Mutations in a minibinder designed against SH3 domain-binding glutamic acid-rich-like protein

The target was SH3 domain-binding glutamic acid-rich-like protein from Teleostei.

Target sequence: MVIRVYIASSTPSVAVKKHQQDVVGFLEANQISFQEVDITMLEEQRLWMNQNIPQERRPKRGNPLPPQIFNENHYCGAYEDFFQAKEDNSVLAFLGLGSQSSGKSECQDTWDAESAAL

Starting binder sequence: SVEMYLRILERKSGDPVFLAFLPLLRKLYRNLKRAIRDGDERAAKKYASAVRYVIEEVEVELENQ

The predicted pose of the binder on its target:
């Protein structure tokens, strides 16, 4: 599975720059593998992004603002969705990577994983 | 044309949003002209994409007025 973060390398928006940094920085800090896709310089990728965001989640006016986050062809969300997932400690589920990558097999109290409990 | 949008941004120079577009569009257009002059087709394609992206954002801002 490939996580792709669509970003604008040339934008006058301070908010867009900060949001892109927050997403990329979080993924890097948590060692989540991803690719950046530069919608400023790669028009075909920008068009693909615009066409593959579900219609109901597109803005009423203008173009979708980066960052936009996909898992392969599956739309995960934009910055606000990512921020909410961070607050909920659910970023892996938001990315479709499975909330269980580190914990589901250890739901039994008597099992010892790397948890300090046993 | 790019020169037309540069004039629009210059006329909007009292608005901080449009002021931010002006130096960006000038830089990208200069790089596009250089790439074309040098025959660098790959760079020209990238800068043309970037110019179109910025112009689309200017058009959205004009519609919001």
């Amino acid at each position: 599975m490939v996580i792709r973060v669509y970003i604008a390398s040339s934008t006058p928006s301070v908010a867009v720059k900060k949001h892109q940094q927050d997403v990329v920085g979080f993924l890097e800090a948590n060692q989540i593998s991803f690719q950046e896709v530069d919608i400023t310089m790669l028009e075909e990728q920008r068009l693909w992004m615009n066409q593959n965001i579900p219609q109901e989640r597109r803005p009423k006016r203008g173009n979708p603002l980066p960052p936009q986050i996909f898992n392969e062809n599956h739309y995960c969300g934009a910055y606000e969705d990512f921020f909410q997932a961070k607050e909920d400690n659910s970023v892996l589920a938001f990315l479709g990577l499975g909330s269980q990558s580190s914990g589901k097999s250890e739901c039994q109290d008597t099992w010892d994983a790397e948890s300090a409990a046993l | 044309s790019v020169e037309m949008y540069l004039r629009i941004l210059e006329r909007k120079s009292g608005d901080p949003v449009f002021l931010a577009f002006l130096p960006l569009l000038r830089k990208l257009y200069r790089n596009l002209k250089r790439a074309i002059r040098d025959g660098d087709e790959r760079a020209a394609k990238k800068y043309a994409s970037a110019v179109r992206y910025v112009i689309e954002e200017v058009e959205v801002e004009l519609e919001n007025q």

All structures and binding outcomes described here were computed, and none was measured experimentally.

(1) Glu56→Leu, in helix 3 of the binder, was predicted to bind worse than the starting design. The glutamate had formed a hydrogen bond with target Asn63, whereas leucine, whose side chain cannot do so, only grazed it. The position probably needed a polar partner for the asparagine amide.

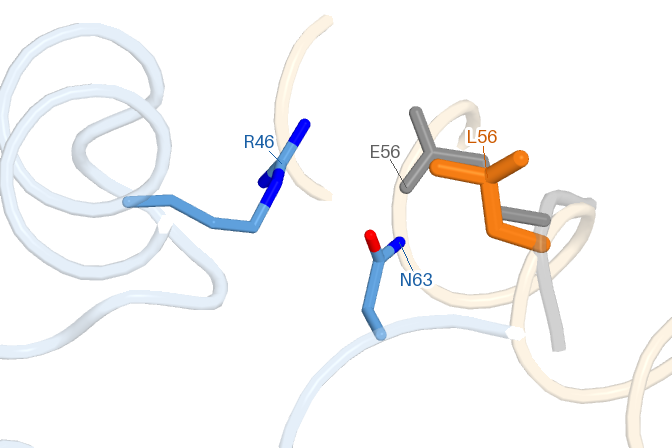
Glu56→Leu, with the old side chain in gray, the new one in orange, and target Arg46 and Asn63 in blue. The close-ups each come from a single predicted structure, whose polar contacts are dashed; the description keeps to bonds found in a majority of the models.

(2) Tyr47→Val, also in helix 3, made predicted binding far worse. The tyrosine had rested against target Met41, and with valine the binder could not be placed reliably. A short, branched side chain may have lacked the reach to cover the methionine.

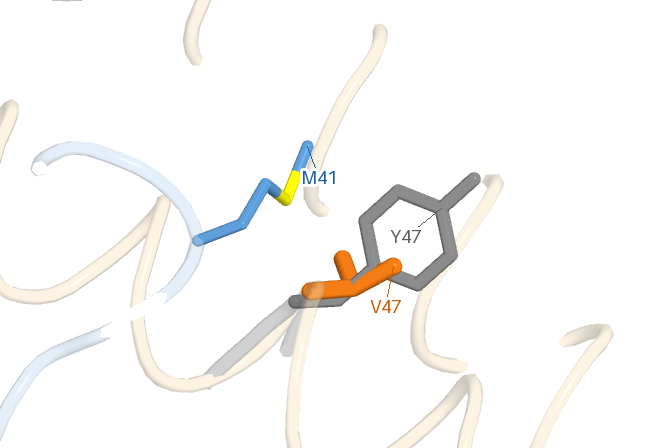
Tyr47→Val beside target Met41.

(3) With Ser49→Tyr in helix 3, the design was predicted to bind far worse. The serine had made hydrogen bonds to the target backbone at Thr40 and Glu43 and to target Arg46, while lying against Met41 and Glu43. No dependable complex emerged, suggesting that this close approach left no room for an aromatic ring.

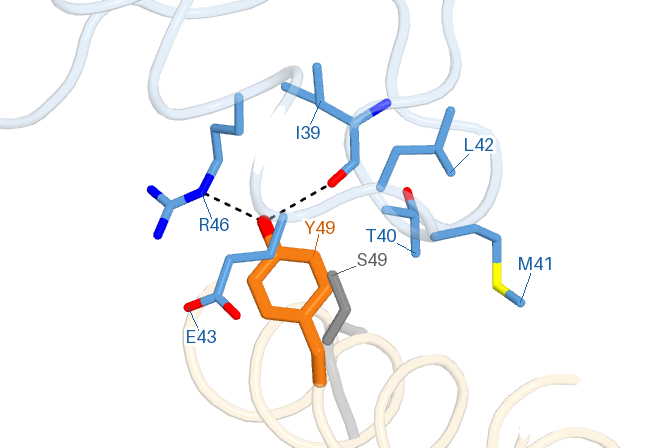
Ser49→Tyr with target residues Ile39 through Glu43 and Arg46.

(4) Ser49→Leu was predicted to bind far worse than the starting design, and its binding mode was uncertain. Leucine added bulk and removed the hydroxyl, both plausible liabilities so near the target backbone.

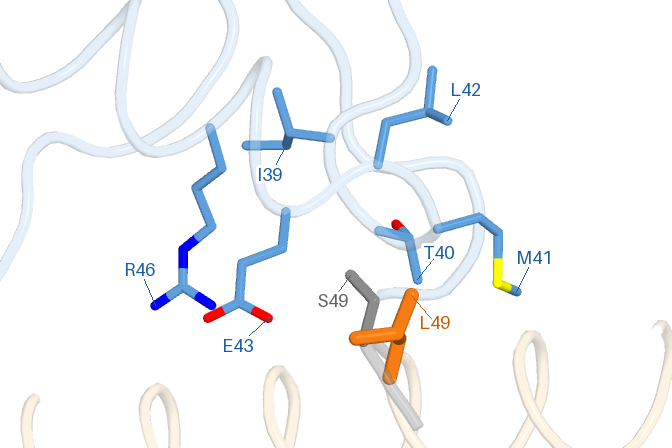
Ser49→Leu near target Thr40, Met41, Glu43 and Arg46.

(5) For Arg52→Met in helix 3, the prediction was far worse binding. The arginine had formed a salt bridge with target Glu43, although it also lay near the positively charged target Arg46. The neutral replacement yielded no trustworthy arrangement, so the salt bridge probably outweighed any repulsion.

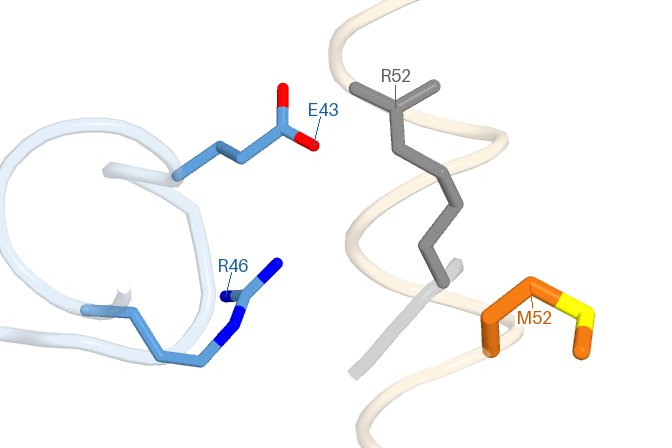
Arg52→Met with target Glu43 and Arg46.

(6) The helix 2 variant Leu24→Phe was predicted to bind far worse. Leucine had fitted against Ser10 and Thr11 in a target loop. The larger, rigid ring may have crowded that loop, but the variant's placement was too uncertain to show this.

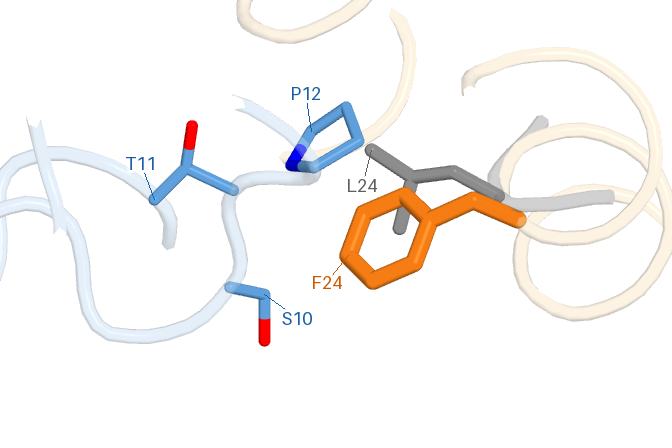
Leu24→Phe alongside target Ser10, Thr11 and Pro12.

(7) Ala50→Ile in helix 3 gave much worse predicted binding. Alanine had nestled against target Thr40 and Met41, close enough for a hydrogen bond between its backbone and that of Thr40. Isoleucine left the complex poorly defined, presumably because its branched side chain held the backbones apart.

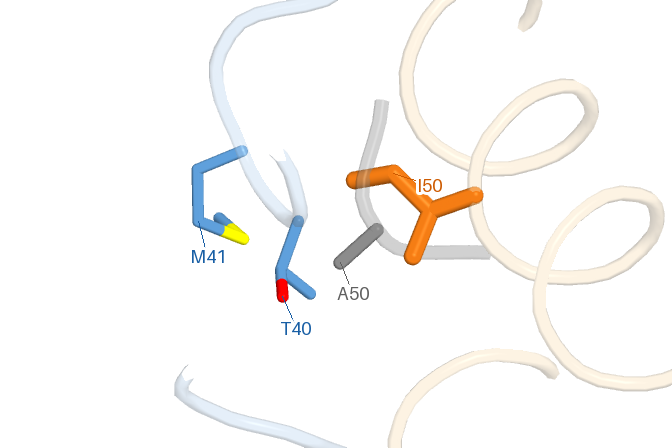
Ala50→Ile next to target Thr40 and Met41.

(8) Ser49→Ala was predicted to bind worse than the starting design. The serine's hydrogen bonds disappeared, leaving only faint contact with target Thr40, Met41, Glu43 and Arg46. The penalty was smaller than with tyrosine or leucine, suggesting that small size permitted the approach and the hydroxyl helped secure it.

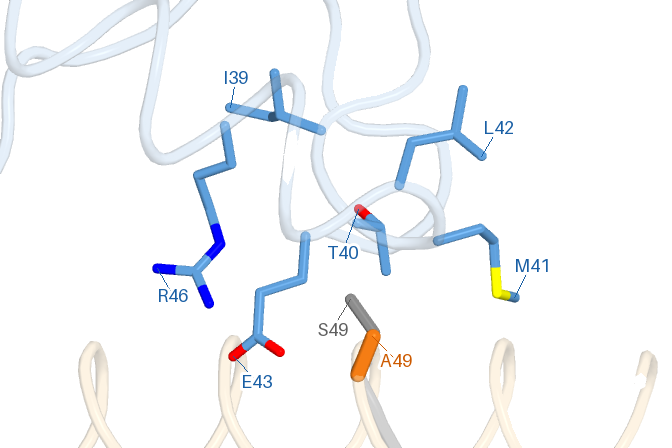
Ser49→Ala shown with target Thr40, Met41, Glu43 and Arg46.

(9) With Lys46→Phe in helix 3, predicted binding was far worse. The lysine had lain against target Met41, and the variant had no reliable bound position. Phenylalanine often pairs well with methionine, so the loss hinted that flexibility or positive charge mattered here.

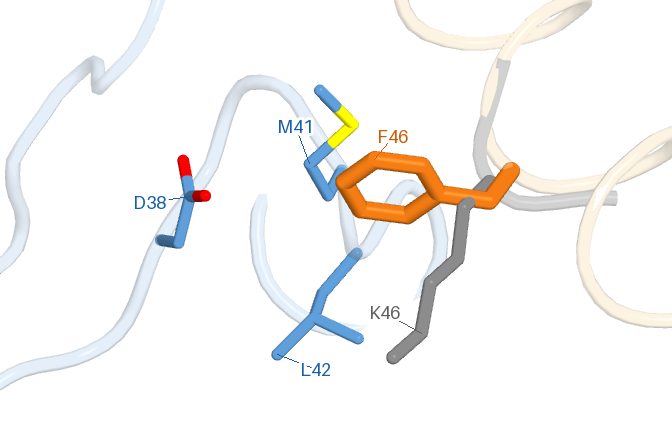
Lys46→Phe, with the variant laid onto the earlier design's pose, beside target Asp38, Met41 and Leu42.

(10) Ser49→Met was predicted to bind far worse, and the starting sequence remained the best design so far. Methionine lacked the serine's hydrogen-bonding hydroxyl and produced no convincing complex. Even a flexible side chain was apparently too large beside target Thr40 and Glu43.

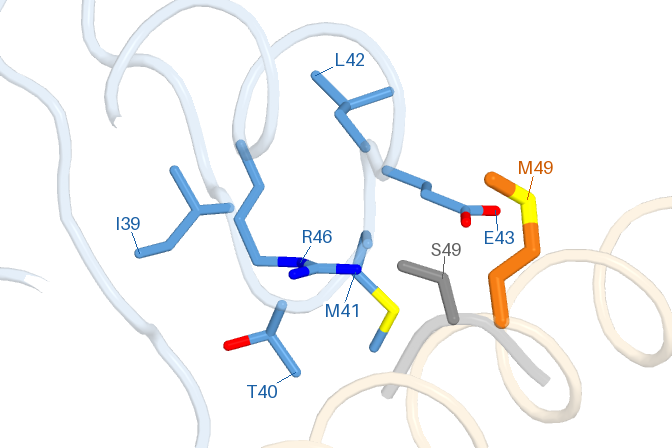
Ser49→Met with target residues Ile39 through Glu43 and Arg46.

(11) Lys46→Arg was predicted to bind better and became the best design so far. Arginine kept the contact with target Met41. Elsewhere, binder Ala20 met target Pro12, and binder Lys45 formed a salt bridge with target Glu44. Unlike phenylalanine, arginine preserved a long, flexible, positively charged side chain, and the gain may have come from a small adjustment across the interface.

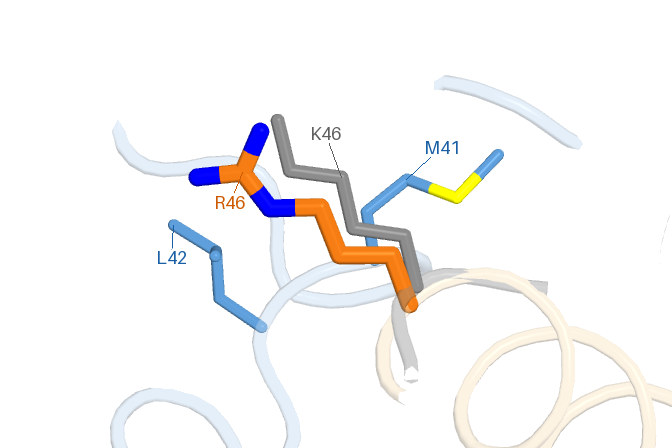
Lys46→Arg beside target Met41 and Leu42.

(12) Adding Ala20→Pro in helix 2 gave better predicted binding than Lys46→Arg alone, and both mutations were carried forward. Alanine and proline each touched target Pro12. The new ring may have offered more nonpolar surface or stiffened the local backbone, but the contacts did not reveal the cause.

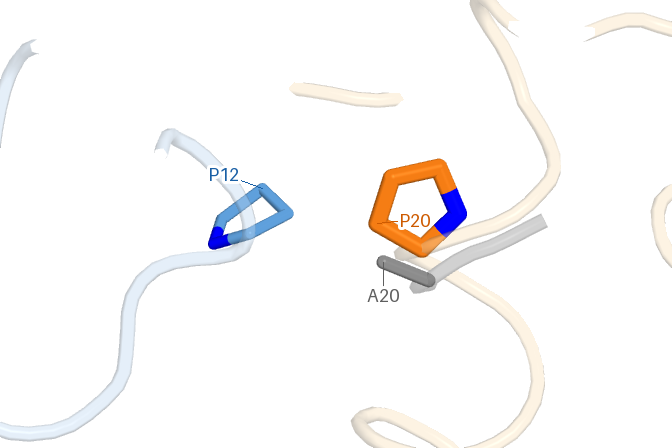
Ala20→Pro next to target Pro12.

(13) Ser13→Ala, in binder helix 1, was predicted to bind better than the double mutant and was retained. Neither side chain made a lasting contact with the target, but the interface shifted. Binder Arg46 gained contact with target Leu42, binder Val54 with target Ser10, and binder Glu57 with target Pro12. Binder Pro20, Leu24 and Ser49 lost their respective contacts with target Pro12, Thr11 and Met41. The benefit was probably indirect, perhaps arising from alanine's greater helix propensity or from altered packing within the binder.

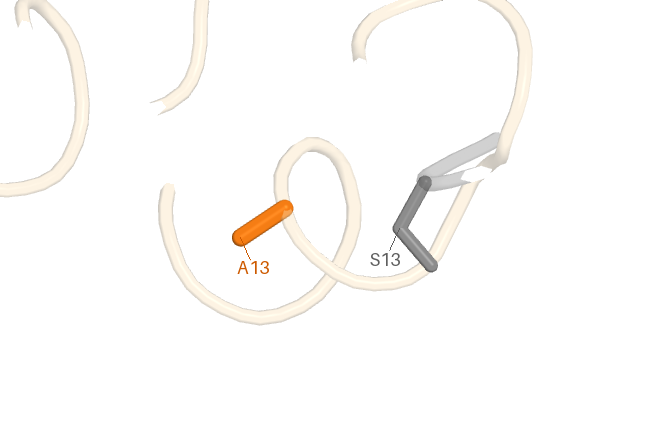
Ser13→Ala, with the old binder laid onto the new pose and no target residue near enough to draw.

(14) Tyr53→Gln, in helix 3 of the triple mutant, was predicted to bind far worse. The tyrosine had spanned target Ala8, Ile39, Thr40 and Arg46, and without it the binder had no well-defined position. Glutamine, narrower and more polar, probably could not replace the broad face of the ring.

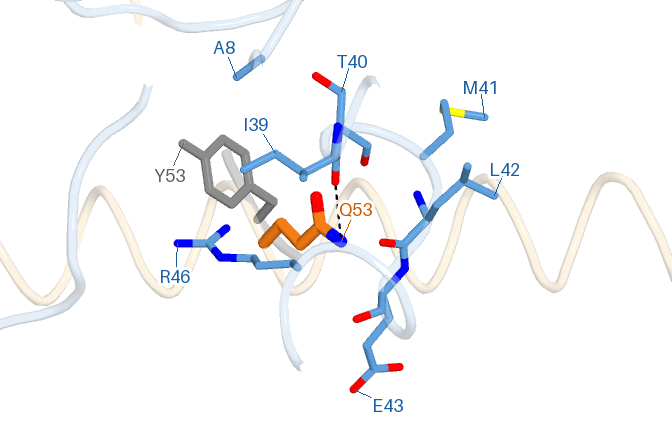
Tyr53→Gln with target residues including Ala8, Ile39, Thr40 and Arg46.

(15) The binder reversion Arg46→Lys was predicted to bind about as well as the best design so far, and arginine was kept. Arginine had lain against target Met41 and Leu42, whereas lysine only brushed these and Thr40; meanwhile, binder Glu61 gained contact with target Ser13. The earlier advantage of arginine thus seemed to depend on context, as it was not evident once the binder carried Ala13 and Pro20.

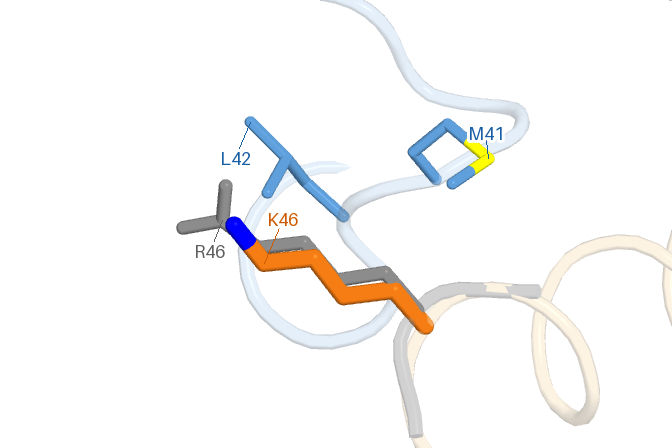
Binder Arg46→Lys near target Met41 and Leu42.

(16) Glu61→Val in helix 3 led to worse predicted binding and was not retained. Glutamate had rested against target Pro12, whereas valine made no persistent target contact. The shift seen with Ser13→Ala was also undone: binder Pro20, Leu24 and Ser49 recovered their earlier contacts, while binder Arg46, Val54 and Glu57 lost those they had gained. The longer glutamate may have helped hold the newer arrangement by reaching the proline ring.

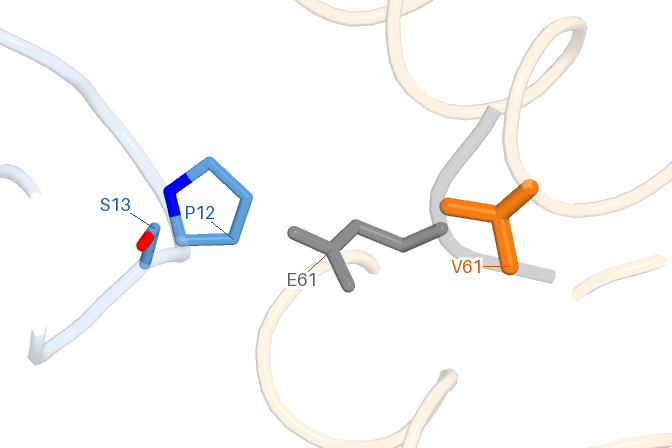
Glu61→Val with target Pro12 and Ser13.

The best design overall carried Ser13→Ala/Ala20→Pro/Lys46→Arg. It was predicted to bind far better than the starting design, and its interface was modelled with confidence.

Final binder sequence: SVEMYLRILERKAGDPVFLPFLPLLRKLYRNLKRAIRDGDERAAKRYASAVRYVIEEVEVELENQ

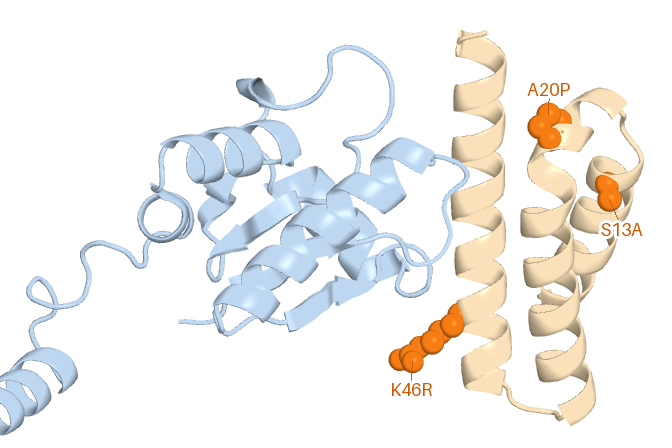
The final complex, with the target in pale blue, the binder in pale orange and the side chains that differ from the start as orange spheres.

The predictions favored a binder that held helix 3 close to the target segment from Ile39 to Arg46. Small residues suited the closest approach, where binder Ser49 and Ala50 formed hydrogen bonds with the backbone of target Thr40. Around them, the preferred binder side chains were tyrosine at position 47 against target Met41, tyrosine at 53 across target Ala8, Ile39, Thr40 and Arg46, and a flexible, positively charged arginine or lysine at 46. Binder Arg52 and Glu56 supplied polar links to target Glu43 and Asn63, respectively.

A second patch centered on target Pro12, which in the final model was surrounded by binder Phe21, Leu24, Glu57, Val58 and Glu61, with binder Val54 against target Ser10. Here the predictions preferred leucine to phenylalanine at 24 and glutamate to valine at 61. They also favored binder Ala13 and Pro20, although neither steadily touched the target in the final complex. They disfavored added bulk at binder positions 24, 49 and 50, phenylalanine at 46, smaller replacements for either interface tyrosine, and nonpolar substitutes for Ser49, Arg52 or Glu56.